# Fitting a helical minibinder to Fe2+ transport system protein A

A protein surface that mixes exposed nonpolar side chains, glycine-rich backbone and positive charges poses a chemical problem: a binder must cover the greasy parts without depriving the polar groups of partners. The site considered here, on Fe2+ transport system protein A from Pseudomonadota, is such a surface.

Target sequence: MTAPSPSAAFPLSMAGEGETVRVVSILGGTGMALRVAELGLNVGSELVVRQRQGAGLVVGRGEMRFALGGGMAHKILVARLQD

The starting design was a 75-residue minibinder that met the site with two helices: NNHHYTPAEKVEIARSQKIIIPHFKSHLRYLVAKVDEAIANGESKEAIEEAKRKFEKGQRHFADMLKMHKEELAQ

Backbone model:
Amino acid sequence: MTAPSPSAAFPLSMAGEGETVRVVSILGGTGMALRVAELGLNVGSELVVRQRQGAGLVVGRGEMRFALGGGMAHKILVARLQD
Amino acid sequence: NNHHYTPAEKVEIARSQKIIIPHFKSHLRYLVAKVDEAIANGESKEAIEEAKRKFEKGQRHFADMLKMHKEELAQ
């Protein structure tokens, strides 16, 4: 059994500290999409996982930092960016 | 708790969560494959333990998501 592709989409909540990822899709319906967009995050946004905080995490987009709850982080699919 | 979803919102939430679960399972398979790969390649004990730790954390995130899913639909 071969490993899945490194670029396969996976939940942001499973990303490790220091990983750089790109948002592929936002699940959880239109309400979730609006809440994520209100933070300034969209499909295509490139994020760095800065630290974990309980069930949630802090991500960075350039100089900006965003605290995401676990419920939101489970519903944002990301792809790992290559080295 | 003091927040309620409409029936239409609950349907949308349930459908979205059904889509999310395969992505968690696929990533868990990826994490296990990384442990197997590290062992097969003869990587250091530290590298193998790090791969195992990532898989164990992934299992906890999956369990956490399932708990949140159940709680969300109960609202």

Each step made one mutation in the current lead, the best design up to that point. All structures and outcomes were computed predictions of the binding interface, and none was measured.

## The middle of the two helices

The first step, S26D in helix 1, left predicted binding essentially unchanged. Neither serine nor aspartate made a persistent contact with the target, so the added charge apparently had no partner. A hydrogen bond appeared between the backbone of binder M65 and target H74, but the starting design remained the lead.

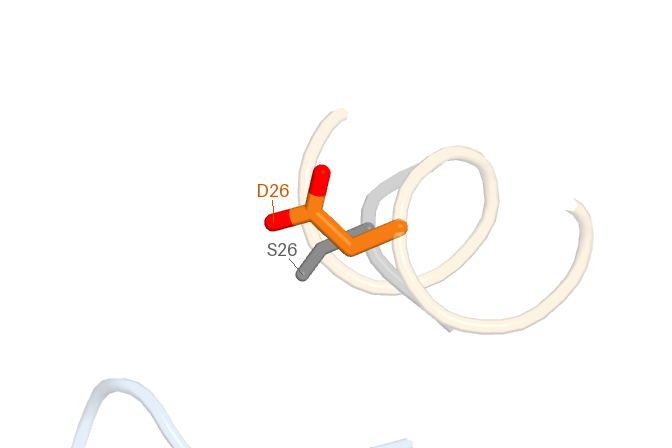
S26D, with the old side chain in gray and the new one in orange; target residues, blue in these close-ups, are too distant to appear here. Here and below, any dashes link polar atoms that lie close in one sampled model; the text follows the consensus of the predictions, so the two can differ.

H61T, in helix 2, gave a better predicted binder. Histidine had rested against target M14, whereas threonine touched both S13 and M14, and binder M68 gained a contact with target G71. The compact, branched side chain may have let helix 2 settle more snugly. This variant became the current lead.

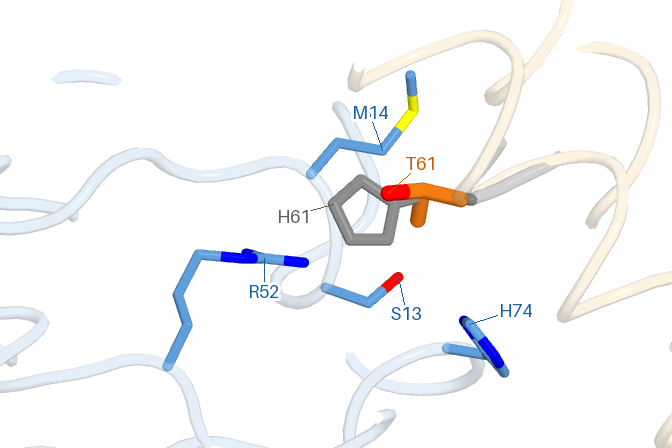
H61T beside target S13, M14, R52 and H74.

## Around target K75 and the glycine-rich loop

E72L, near the end of helix 2, was predicted to impair binding severely. Glutamate had formed a salt bridge with target K75, and with leucine the binder could not be placed reliably. A hydrocarbon cannot complement lysine's charge, so loss of the ion pair was the likely cause.

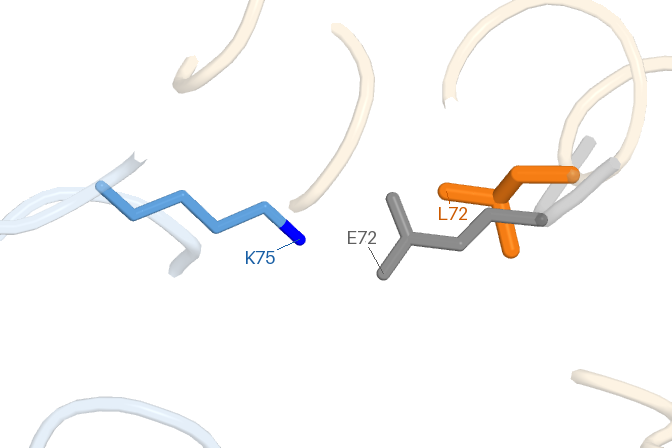
E72L and target K75, with the variant laid onto the earlier design's pose.

With S16E in helix 1, expected binding stayed about the same, and the lead kept its serine. Both side chains made a hydrogen bond to the backbone of target G28. Glycine leaves its backbone accessible, which may explain why polar residues of different lengths could reach it.

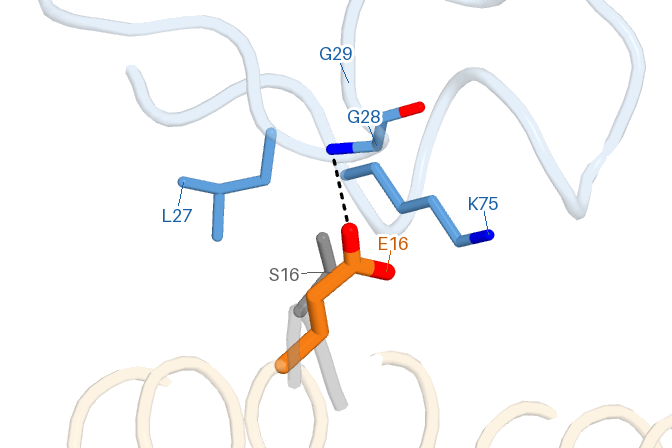
S16E near target L27, G28, G29 and K75.

H69W, in helix 2, was predicted neither to stabilize nor to destabilize the complex appreciably, and it was not retained. Histidine lay against target K75 in the current lead, and tryptophan did the same, its larger ring finding no new partner.

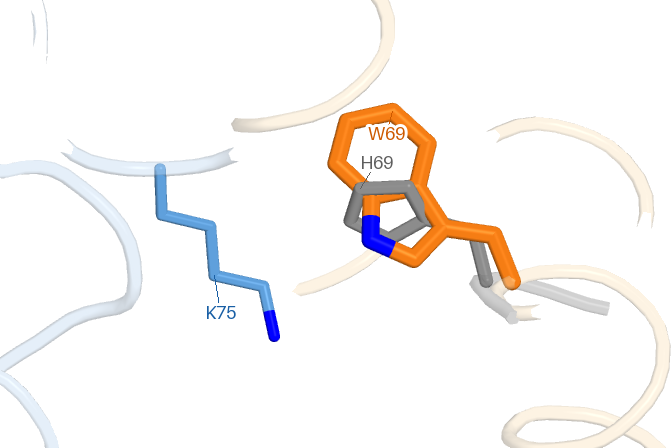
H69W alongside target K75.

H69F, at the same position, was predicted to stabilize the complex greatly. Phenylalanine kept the contact with target K75 and added target H74, although binder M68 no longer touched target G71. A nonpolar ring suits both a histidine ring and the hydrocarbon stem of lysine. Since tryptophan had brought no gain, shape and the absence of polar ring atoms probably mattered more than bulk. The current lead now carried H61T and H69F.

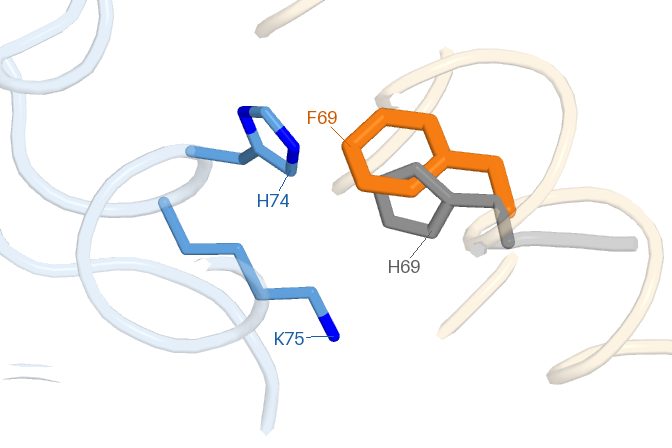
H69F with target H74 and K75.

## Facing target M14 and R80

G58D, in helix 2, produced a far poorer predicted binder. Glycine had only grazed target M14, and the aspartate variant had no dependable binding geometry. Adding a side chain here may have crowded the interface while forcing a charge against nonpolar methionine.

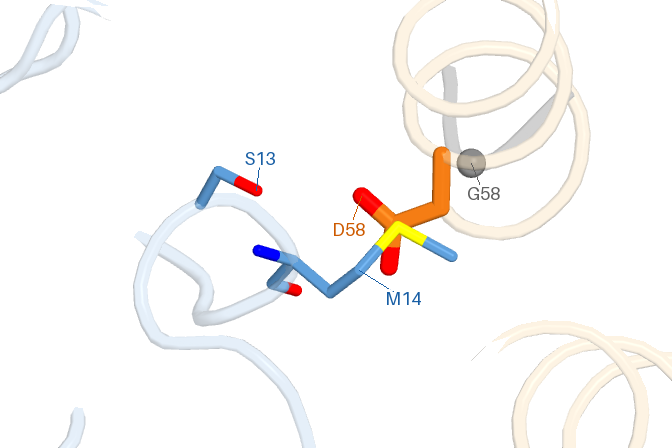
G58D near target S13 and M14, with the variant superimposed on the earlier design's pose.

Y30F, in helix 1, made little difference to predicted binding, and tyrosine stayed in the lead. Either ring lay against target R80, suggesting that the hydroxyl was dispensable.

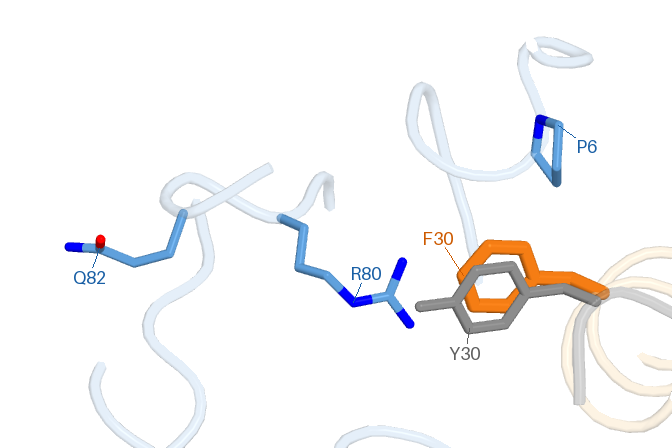
Y30F with target P6, R80 and Q82.

The Y30Q variant was expected to be a much weaker binder. The ring that had met target R80 was gone, and the model yielded no trustworthy arrangement of the complex. Arginine's flat guanidinium group packs well against aromatic rings. Taken together, the two mutations suggested that this position needed such a surface more than it needed a hydrogen-bonding group.

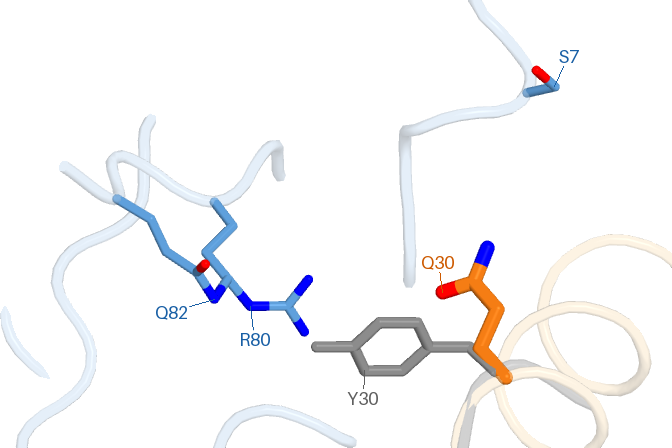
Y30Q near target S7, R80 and Q82, with the variant placed in the earlier design's pose.

## The target's amino-terminal loop

H23F, in helix 1, was predicted to destabilize the complex substantially. Histidine had touched target A9, P11 and L77 while making a hydrogen bond to the A9 backbone. Phenylalanine preserved the packing but could not form that bond, and binder F69 lost contact with target H74. The exchange favored at position 69 thus had the opposite effect here, probably because this histidine used its polar atoms.

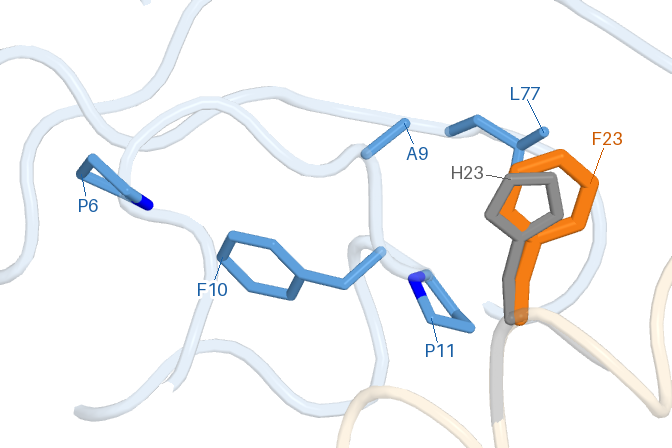
H23F among target P6, A9, F10, P11 and L77.

One helical turn along, H27Q gave a much poorer predicted binder. Histidine had nestled against target F10 and M14. With glutamine the binder adopted a different pose, in which the new side chain merely brushed target P6 and S7. A flexible amide apparently could not replace the flat ring in holding helix 1 in register.

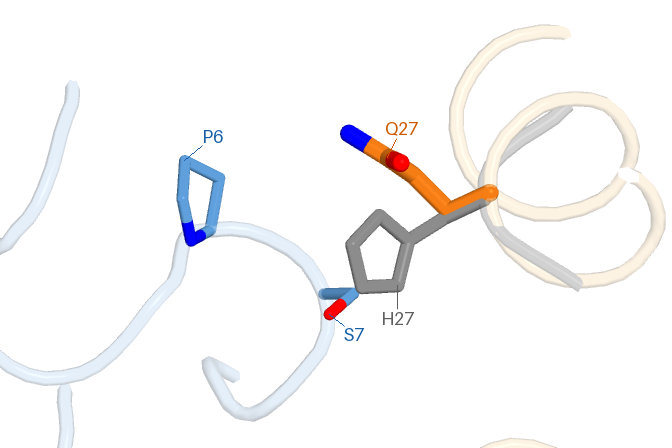
H27Q near target P6 and S7, with the old binder laid onto the new pose.

## From target P11 across to H74 and K75

E72S, in helix 2, was predicted to impair binding sharply. Serine could not reproduce the salt bridge to target K75, and the binder's placement became uncertain. A small polar residue had now fared as leucine did, strengthening the inference that the negative charge mattered.

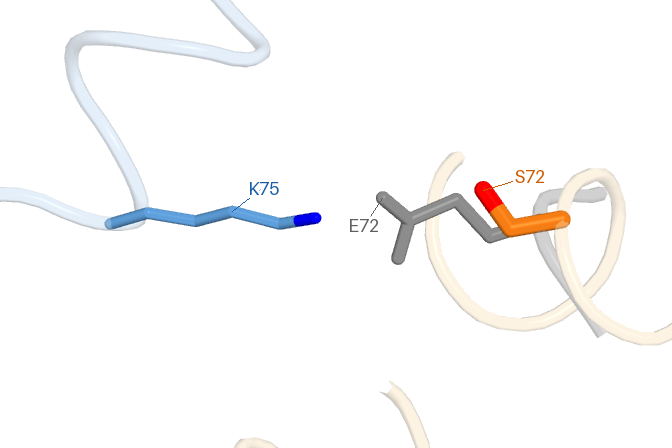
E72S and target K75, with the variant overlaid on the earlier design's pose.

After F24I in helix 1, the design was expected to be a far weaker binder. Phenylalanine had spanned target P11, M14 and H74, but isoleucine reached only P11 and M14. Binder H23 also lost target P11, and binder F69 lost target K75. A hydrogen bond from binder Y30 to target R80 did not compensate, nor did new contacts from binder M65 and M68 to target P11 and H74, respectively. The broad ring seemed to organize the packing around it.

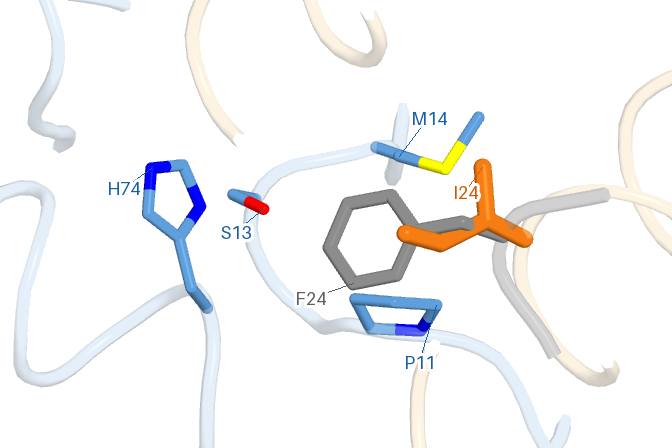
F24I among target P11, S13, M14 and H74.

F69Y, in helix 2, was predicted to destabilize the complex markedly. Tyrosine retained target K75 but lost H74, and the hydrogen bond from binder S16 to the target G28 backbone disappeared. The hydroxyl may have been too bulky or too costly to bury. Histidine, tryptophan and tyrosine all carry a polar group, and none matched phenylalanine here.

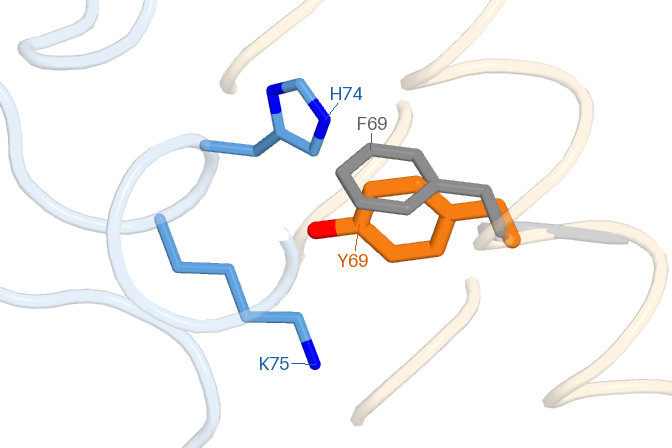
F69Y beside target H74 and K75.

In helix 1, H23M made the design a far poorer predicted binder. Methionine still touched target A9 and L77, but it lost P11 and the hydrogen bond to the A9 backbone. A new contact between binder Y30 and target P4 did not offset this. Both nonpolar replacements, one rigid and one flexible, pointed to the value of histidine's hydrogen bond.

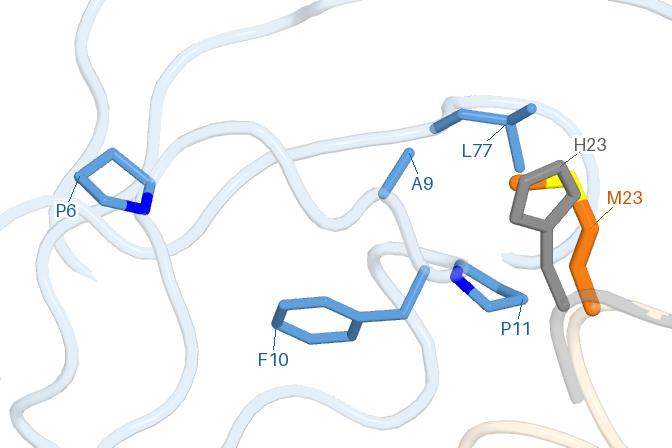
H23M with target P6, A9, F10, P11 and L77.

## The edge near target R52 and A55

D64Y, in helix 2, was predicted to impair binding heavily. Aspartate had made only glancing contact with target H74, while tyrosine reached target A55. Binder S16 gained target L27 and binder M68 gained target G71, but binder F69 parted from target K75. The large ring may have shifted helix 2, although the contacts alone did not explain so large a penalty.

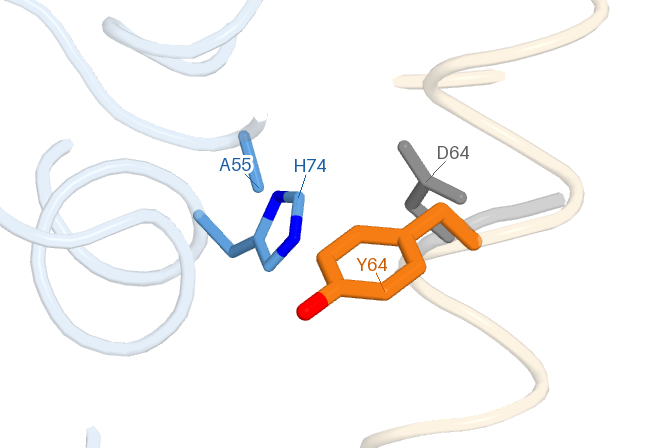
D64Y near target A55 and H74.

K57Q, also in helix 2, was predicted to improve binding. Lysine had made no lasting contact with the target, whereas glutamine lay against target R52. Removing a positive charge probably eased the approach to this arginine. The mutation was carried into the lead.

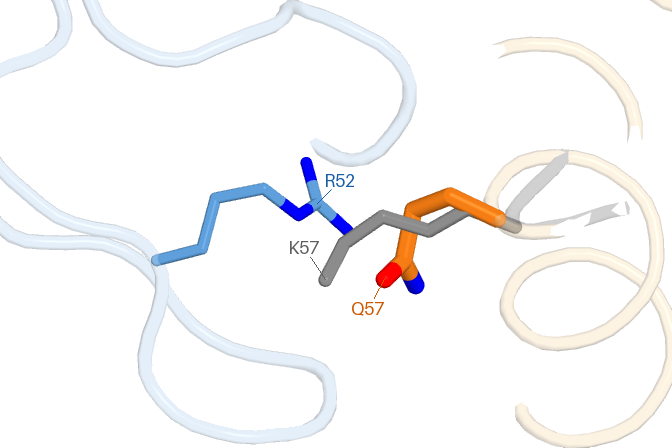
K57Q beside target R52.

## The interface as a whole

The best design combined H61T, H69F and K57Q. It was a far better predicted binder than the start, with a confidently modelled interface in which binder T61 also formed a hydrogen bond to target R52.

Its sequence was: NNHHYTPAEKVEIARSQKIIIPHFKSHLRYLVAKVDEAIANGESKEAIEEAKRKFEQGQRTFADMLKMFKEELAQ

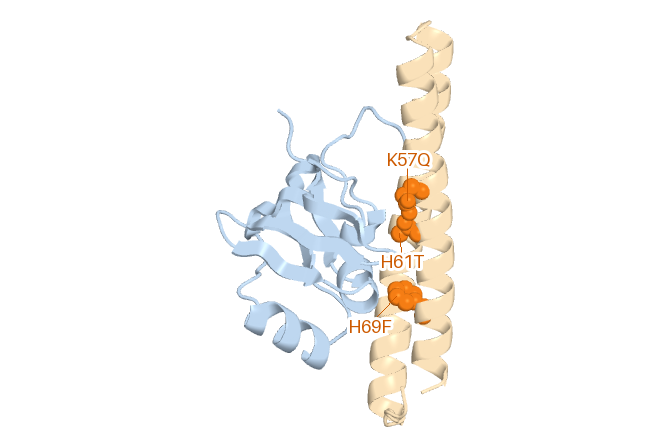
The final complex, with the target in pale blue, the binder in pale orange and the side chains from K57Q, H61T and H69F as orange spheres.

The predictions favored a binder that laid rings across this site: F24 over target P11, M14 and H74, H27 against target F10 and M14, tyrosine or phenylalanine at position 30 against target R80, and F69 against target H74 and K75. They also favored specific polar partners, with binder H23 bonding to the target A9 backbone and binder E72 pairing with target K75. Near target S13, M14 and R52, compact threonine at position 61 and neutral glutamine at position 57 were preferred. Binder positions 16 and 26 tolerated acidic residues without benefit.

By the same predictions, the changes to avoid in the binder were removing the rings at 24, 27 or 30, making position 23 nonpolar, and neutralizing position 72. Aspartate in place of G58 was also disfavored, as was tyrosine at 64 or 69.